Interviewer: The surface this binder covers is a mostly helical face of EutR, a transcriptional activator from Gammaproteobacteria, with arginines set among hydrophobic side chains. The binder has three helices.

The target sequence: MLAMGTMLEEAQPMVSAESVSHQSYRRLLAQAREYVLENSAEPLTVLDLCQQLYVSRRTLQNAFHAILGIGPNAWLKRIRLNAVRRELISPWSERETVKEAAMQWGFWHLGQFATDYQQLFAEKPSMTLHHRLRQWV

The starting binder: MSEDAEEFLEELLEEVIEIAKRILKKEGKYAPMAKFFIKEAKRAAKKGQYFPIETAYEILKDLVEKYEKEQ

Here is the predicted structure of the unmutated complex.
Amino acid sequence: MLAMGTMLEEAQPMVSAESVSHQSYRRLLAQAREYVLENSAEPLTVLDLCQQLYVSRRTLQNAFHAILGIGPNAWLKRIRLNAVRRELISPWSERETVKEAAMQWGFWHLGQFATDYQQLFAEKPSMTLHHRLRQWV
Amino acid sequence: MSEDAEEFLEELLEEVIEIAKRILKKEGKYAPMAKFFIKEAKRAAKKGQYFPIETAYEILKDLVEKYEKEQ
């Protein structure tokens, strides 16, 4: 809300403008989530999100930090971890090993993957696979 | 955690509950899974934890699609 001559004097709301920015961030995150879920078989990057959503990297980082407390790169990594977990849980998955599921989603350093997975889900990936069908009884 | 973050998580939790209800209505073999993920998603929302809610949504969505094909 700057001096704009004929547009708007000063109605409002620097606090409202900041609040409007946060509503825009929630909408931006919802759009990013929708795009990633619609393209869940692909290893998406921050650049892909910026291009699809027509925003700068700075704007995307601000939105993700404001709403989720993490950056978009960290978010995309966690989305890939979530995709591995879906494979390990799914009774329809053709992946028989943790290694196969992790590598499908771009995790080549299996020790680090297992650490990151356990930090996110409070469960080892091998245990997730072990409980595949029995977890839900 | 900010009010906007809380609202984002609440909206996602509502999506989880809505999709889980579709499984529960069928009273099939996947009902225990739906009950489990509702509980996990609610617990995560109270703690401000986004990803367990997202996991629940994605798994339940896959389940609904496959369950409806089996019918």
């Amino acid at each position: 809300m700057l001096a704009m001559g004929t547009m708007l004097e000063e109605a409002q709301p620097m606090v409202s403008a900041e609040s409007v920015s946060h509503q825009s961030y929630r909408r931006l995150l919802a759009q990013a989530r929708e795009y990633v879920l619609e393209n869940s078989a692909e290893p998406l990057t921050v650049l892909d999100l910026c291009q699809q959503l027509y925003v700068s990297r700075r704007t995307l980082q601000n939105a993700f930090h404001a709403i989720l407390g993490i950056g978009p790169n960290a978010w995309l990594k966690r989305i890939r971890l979530n995709a591995v977990r879906r494979e390990l849980i799914s009774p329809w998955s053709e992946r028989e090993t943790v290694k196969e599921a992790a590598m499908q989603w771009g995790f080549w350093h299996l020790g680090q993957f297992a650490t990151d997975y356990q930090q996110l889900f409070a469960e080892k990936p091998s245990m997730t696979l072990h409980h595949r069908l029995r977890q839900w009884v | 955690m900010s009010e906007d973050a809380e609202e984002f998580l609440e909206e996602l939790l509502e999506e989880v509950i809505e999709i889980a209800k579709r499984i529960l209505k069928k009273e099939g073999k996947y009902a225990p899974m739906a009950k489990f993920f509702i509980k996990e998603a609610k617990r995560a929302a109270k703690k401000g934890q986004y990803f367990p809610i997202e996991t629940a949504y994605e798994i339940l969505k896959d389940l609904v699609e496959k369950y409806e094909k089996e019918q």

How do they meet?

Designer: All structures and outcomes here are computed, so each verdict reflects a predicted interface and no measured affinity. The binder's first helix lies by the target's His22, Arg26 and Ile67, its second by Trp92 and Trp136, and its third runs from Trp75 past Arg86 to Trp92. Each mutant is compared with the working design, the best so far.

Interviewer: What happens with Glu15Asp, Tyr30Val, Phe51Ala and Glu58Met in the binder?

Designer: They are predicted to be damaging, and no reliable pose emerges. Phe51 nestles among the target's Ile70, Trp75, Arg78, Ile79 and Leu120, a space alanine probably cannot fill. But the other swaps also disturb contacts, with the target's Arg33, Trp92 and Arg86, so the cause is unresolved.

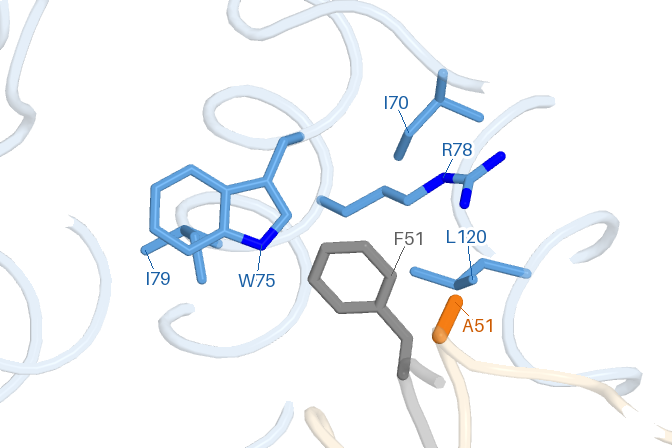
Phe51Ala by Ile70, Trp75, Arg78, Ile79 and Leu120, with the old side chain gray, the new orange and target residues blue. Throughout, dashed lines are the polar contacts of just the one model drawn; the description keeps to bonds found in a majority of the models.

Interviewer: And Glu7Asp, Leu12Glu and Leu63Val?

Designer: The prediction is damaging, with the binder's placement uncertain. Glu7 pairs with the target's Arg26, Leu12 grazes Arg33 and Leu63 rests on Trp92. Shorter side chains at 7 and 63 may fall short of their partners.

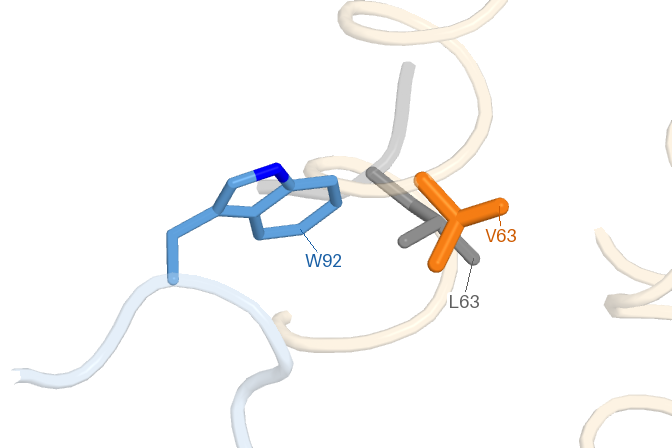
Leu63Val beside the target's Trp92.

Interviewer: What about Phe8Met alone?

Designer: It is predicted to be damaging and leaves no dependable pose. Phe8 lies against the target's Leu29, Ile67 and Leu68. Methionine is hydrophobic too, so this patch seems to prefer a broad, rigid ring.

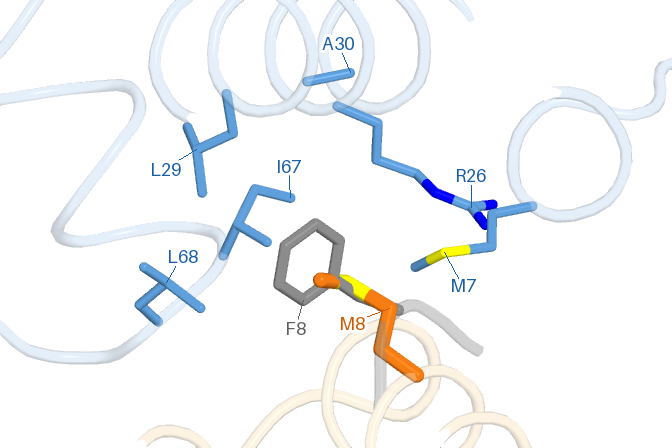
Phe8Met near the target's Arg26, Leu29, Ile67 and Leu68.

Interviewer: How does Glu58Lys fare?

Designer: This charge reversal is predicted to be damaging. Glu58 touches the target's Leu37, hydrogen-bonds to Asn82 and forms a salt bridge with Arg86. The mutant's pose is uncertain, but lysine would plausibly repel that arginine.

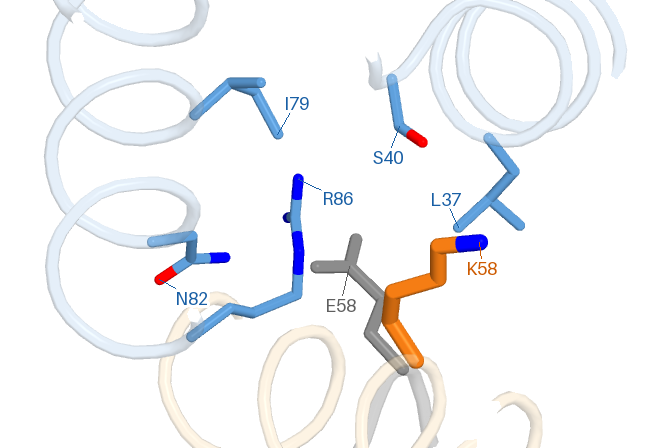
Glu58Lys near the target's Leu37, Asn82 and Arg86.

Interviewer: Suppose Glu54Lys, Thr55Arg, Tyr57Arg and Glu58Ser come together.

Designer: The set is predicted to be severely damaging, with no trustworthy pose. The original residues engage the target's Arg33, Asn82 and Arg86. Removing acids and adding positive charges probably suits this arginine-rich stretch poorly.

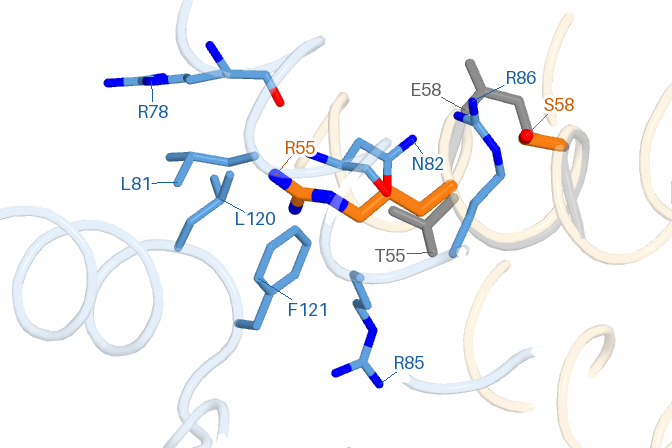
Thr55Arg and Glu58Ser, laid onto the earlier design's pose, near the target's Asn82, Arg85 and Arg86.

Interviewer: What does Ala5Gly do?

Designer: It is predicted to be tolerated, though Ala5 stays. Alanine's methyl group leans on the target's Ile67, which glycine only brushes, so that contact appears to matter little.

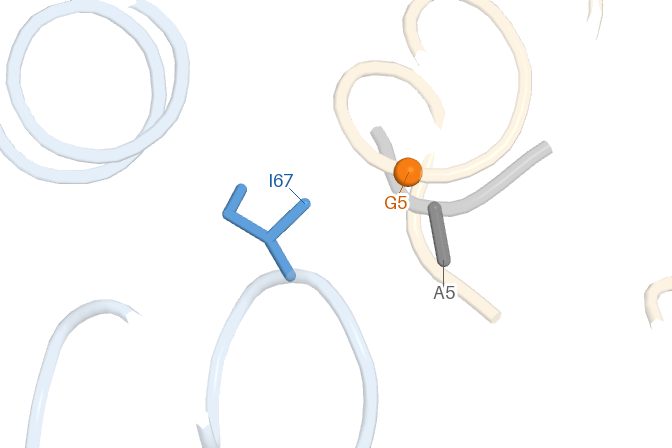
Ala5Gly beside the target's Ile67.

Interviewer: And Pro32Ala?

Designer: Also tolerated in the prediction, and not carried forward. Pro32 skims the target's Trp136, while alanine has no lasting contact. The binder's Glu58 also loses its hydrogen bond to the target's Asn82, at little apparent cost.

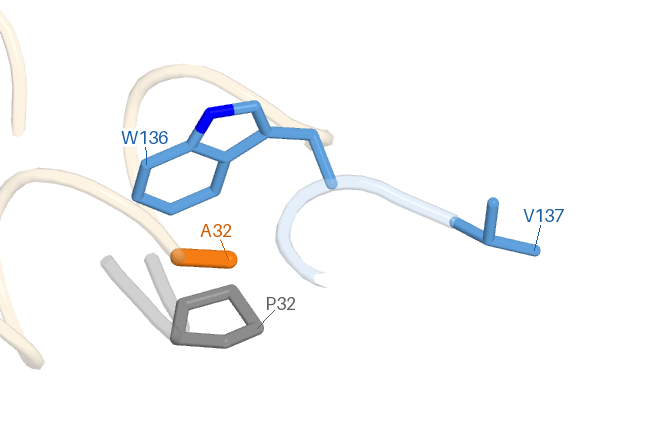
Pro32Ala near the target's Trp136 and Val137.

Interviewer: What about Glu58Asp?

Designer: The shorter acid is predicted to be tolerated, without being adopted. It lets go of the target's Leu37 but keeps the links to Asn82 and Arg86, while the binder's Leu12 settles against the target's Arg33. Considering the lysine result, charge seems more important here than length.

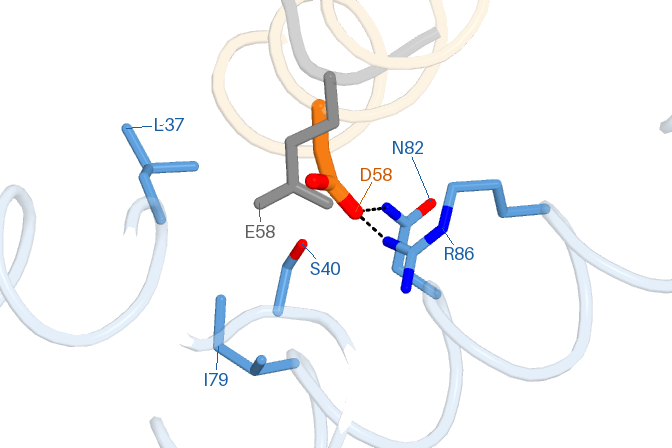
Glu58Asp near the target's Leu37, Asn82 and Arg86.

Interviewer: How about Phe8Asp, Leu12Ala, Phe51Val and Leu63Phe?

Designer: That mutant is predicted to be heavily damaging and cannot be placed with confidence. Among its changes, it puts a charge by the target's Leu29 and Leu68 and shrinks the side chain facing Trp75 and Ile79. Either could undermine the hydrophobic packing.

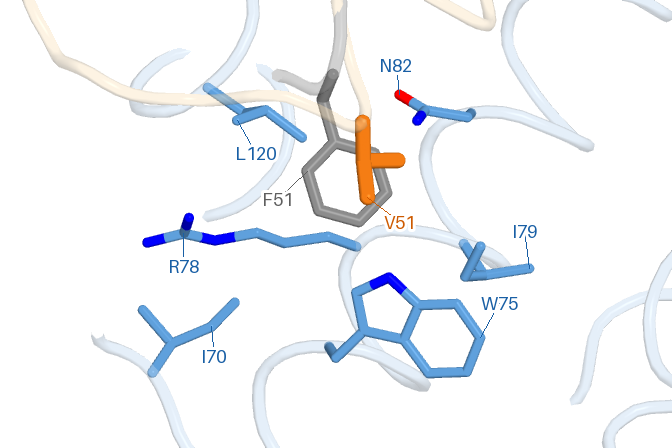
Phe51Val near the target's Trp75, Arg78, Ile79 and Leu120.

Interviewer: What comes of Asp4Glu, Pro52Ala and Glu54Leu?

Designer: Together they are predicted to be advantageous, and this becomes the working design. Glu4 keeps the hydrogen bond to the target's His22 but leaves Arg26. Leu54 gives up a salt bridge with the target's Arg33 while still lying against it, and Ala52 grazes Phe121. The binder's Met33, Phe37 and Thr55 gain the target's Pro91, Ile89 and Arg85 respectively, though the binder's Tyr50 loses the target's Trp75. Removing a proline may steady the helix, but no swap can be credited alone.

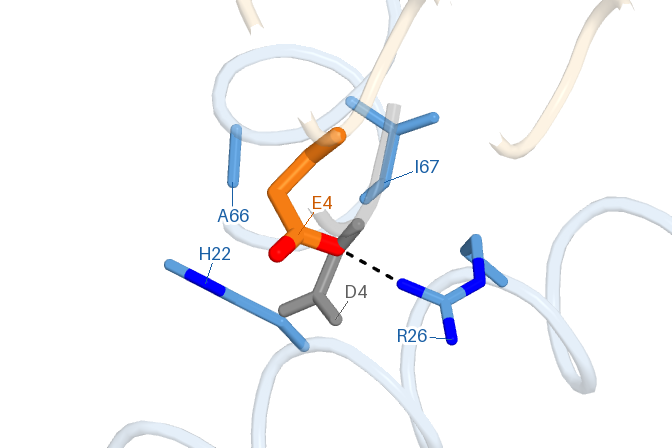
Asp4Glu near the target's His22, Arg26 and Ile67.

Interviewer: From there, what about Glu4Trp, Gln49Leu and Leu54Glu?

Designer: The predicted effect is strongly damaging, with no settled pose. Tryptophan may be too bulky beside the target's His22, where Glu4 makes its hydrogen bond. Gln49 only skims the target's Ala122, and Glu54 restores a starting residue, but their separate effects are unknown.

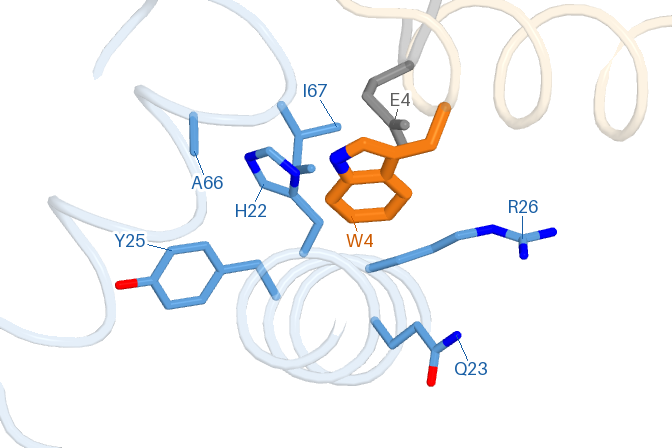
Glu4Trp near the target's His22, Tyr25, Arg26 and Ile67.

Interviewer: And Lys66Asn?

Designer: It is predicted to be damaging. Lysine's long chain lies on the target's Trp92, whereas asparagine hardly reaches it, probably leaving the ring less covered.

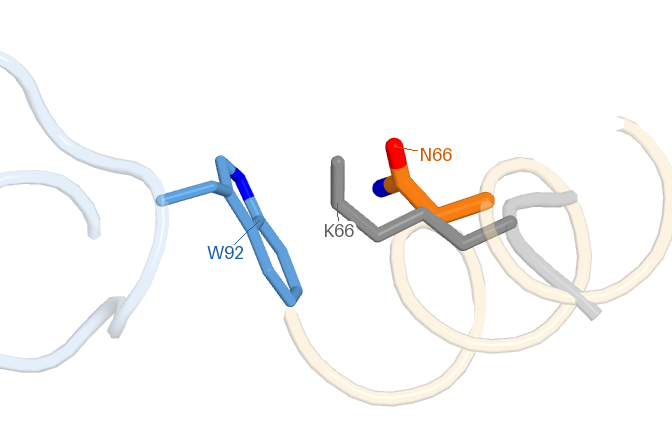
Lys66Asn beside the target's Trp92.

Interviewer: What of Ala5Phe, Phe36Leu, Leu54Gln and Ile59Leu?

Designer: These are predicted to be very damaging, and the pose is unresolved. Phe36 meets the target's Gln135 and Trp136, Leu54 meets Arg33, and Ile59 meets Arg86 and Ile89. Lost packing or crowding from Phe5 near the target's Ile67 could be responsible.

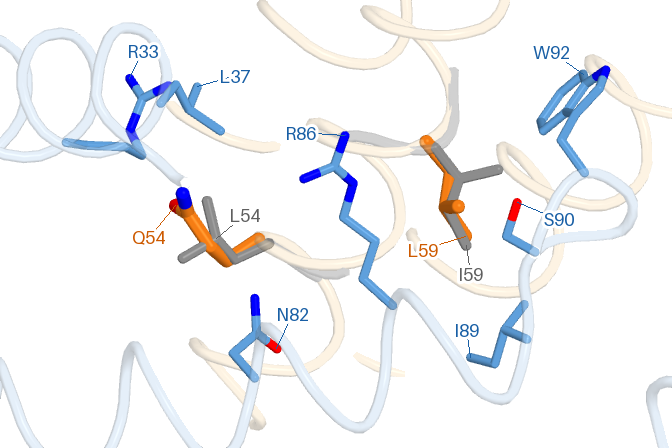
Ile59Leu and Leu54Gln near the target's Arg33, Asn82, Arg86 and Ile89.

Interviewer: How do Glu40Gln, Tyr57Phe and Glu58Ala compare?

Designer: They come out as damaging in the prediction. Phe57 still touches the target's Leu37 but lacks the hydroxyl that bonds to Glu34, and Ala58 loses the salt bridge to Arg86. Position 40 has no persistent contact either way, so those polar losses are the likelier cause.

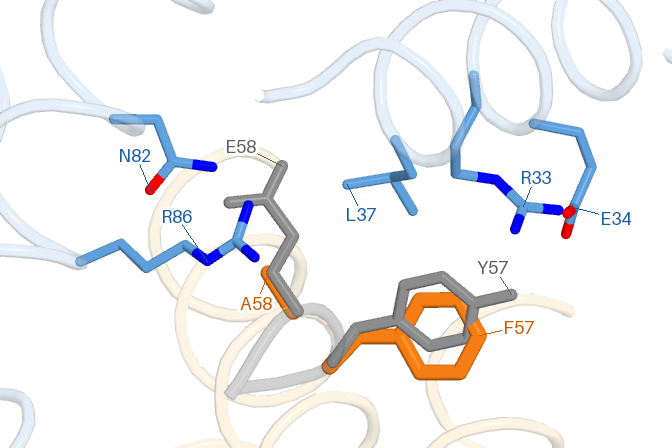
Glu58Ala and Tyr57Phe near the target's Glu34, Leu37 and Arg86.

Interviewer: And Phe8Glu, Phe51Pro, Ile59Met and Leu63Ile?

Designer: This combination is predicted to be severely damaging, with no credible pose. It removes the rings facing the target's Leu29 and Trp75, and proline may also distort the third helix. The swaps facing the target's Ile89 and Trp92 cannot be judged separately.

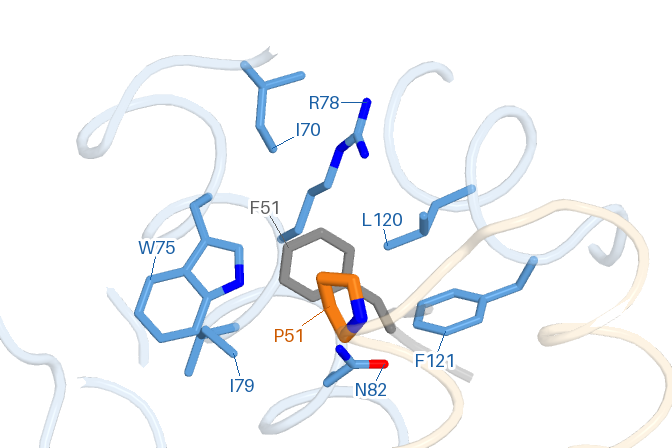
Phe51Pro near the target's Trp75, Ile79, Leu120 and Phe121.

Interviewer: What does Gln49Met do?

Designer: It is predicted to be highly advantageous and joins the working design. In this binder loop, glutamine merely brushes the target's Ala122, while methionine lies against Phe121. A flexible, nonpolar chain plausibly suits that aromatic ring. Elsewhere, the binder's Phe37 gains the target's Pro91, and its Ile59 moves from the target's Arg86 to Trp92.

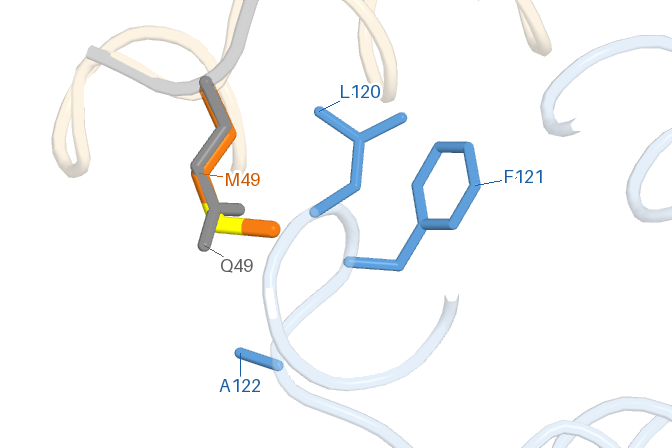
Gln49Met near the target's Leu120, Phe121 and Ala122.

Interviewer: What about Lys66His?

Designer: Strongly damaging is the prediction. Histidine rests on the target's Trp92 just as lysine does, so the local contact doesn't explain it. Farther off, the binder's Phe36, Phe37 and Phe51 lose the target's Gln135, Pro91 and Phe121 respectively, which may contribute.

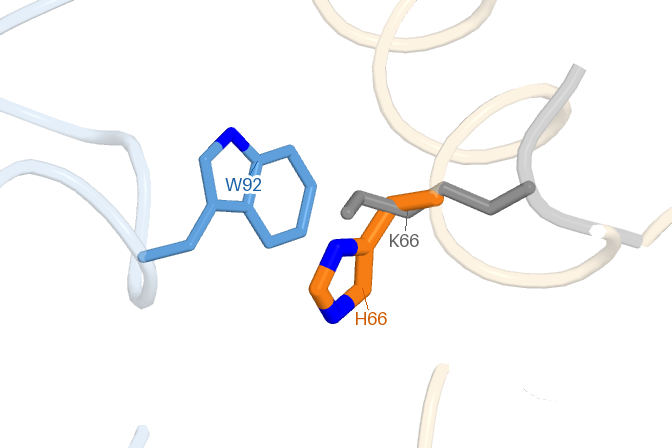
Lys66His beside the target's Trp92.

Interviewer: And Met49Gln, Glu58Ala and Leu63Arg?

Designer: They are predicted to be very damaging. Gln49 leaves the target's Phe121, Ala58 loses Asn82 and Arg86, and Arg63 comes away from Trp92. The binder shifts, regaining contact with the target's Trp75 but losing its hydrogen bond to His22. Several supports seem to go at once.

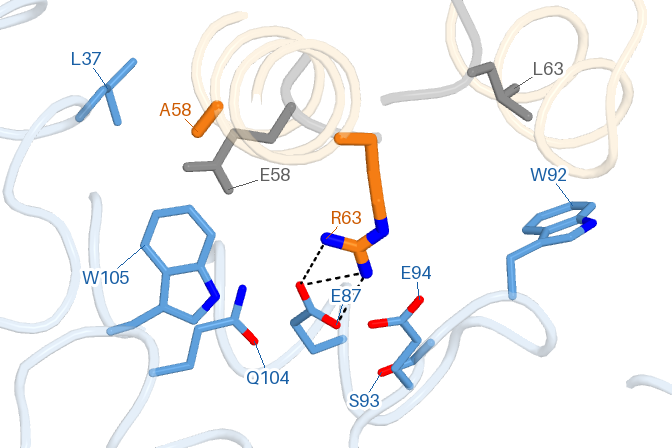
Glu58Ala and Leu63Arg near the target's Leu37, Glu87 and Trp92.

Interviewer: What happens with Ile53Val, Tyr57Arg, Ile59Leu and Lys66His?

Designer: The group is predicted to be advantageous and becomes the working design. Arg57 forms a salt bridge with the target's Glu34 in place of tyrosine's hydrogen bond, despite sitting near the like-charged Arg33. Leu59 trades the target's Trp92 for Arg86, Ile89 and Ser90, while His66 stays on Trp92, joined by the binder's Tyr30. Val53 makes no regular contact. Since Lys66His is damaging alone, its effect probably depends on its companions, or they outweigh it.

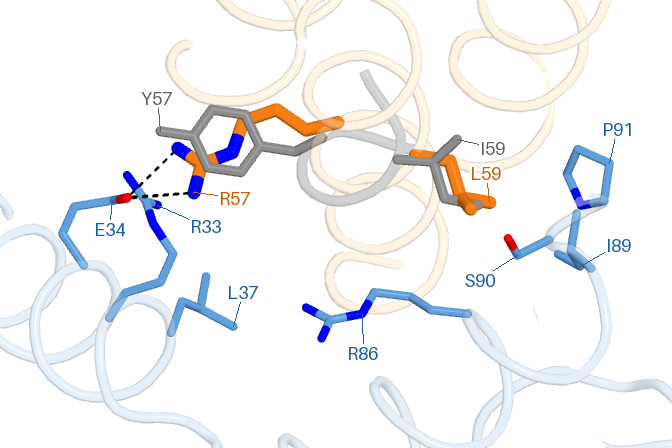
Tyr57Arg and Ile59Leu near the target's Arg33, Glu34, Arg86, Ile89 and Ser90.

Interviewer: Which design is best overall?

Designer: That one, with a confidently modelled interface predicted to be far better than the start. It carries Asp4Glu, Gln49Met, Pro52Ala, Ile53Val, Glu54Leu, Tyr57Arg, Ile59Leu and Lys66His.

Its sequence: MSEEAEEFLEELLEEVIEIAKRILKKEGKYAPMAKFFIKEAKRAAKKGMYFAVLTARELLKDLVEHYEKEQ

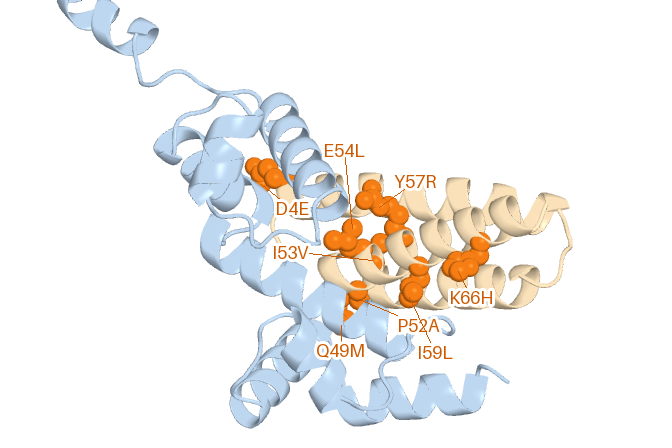
The whole final complex, with the target pale blue, the binder pale orange and side chains that differ from the start as orange spheres.

Interviewer: So what does this target want from a binder?

Designer: The predictions favor hydrophobic packing flanked by well-placed charges. Binder position 8 prefers phenylalanine against the target's Leu29, Ile67 and Leu68, and position 49 prefers methionine against Phe121. Phe51 appears to anchor the patch around the target's Trp75 and Ile79, although it is only ever changed alongside other residues. The target's Trp92 is covered by the binder's Tyr30, Leu63 and position 66, where asparagine seems too short and histidine appears only in a favorable combination.

An acid is favored at binder position 58, near the target's Arg86, though the final model shows only packing there. Binder glutamates at 7, 11 and 15 pair with the target's Arg26 and Arg33. The binder's Glu4, Leu54, Arg57 and Leu59 are supported only as parts of groups. The predictions argue against replacing the anchoring rings, stripping cover from the target's Trp92, and crowding positive charge against its arginines.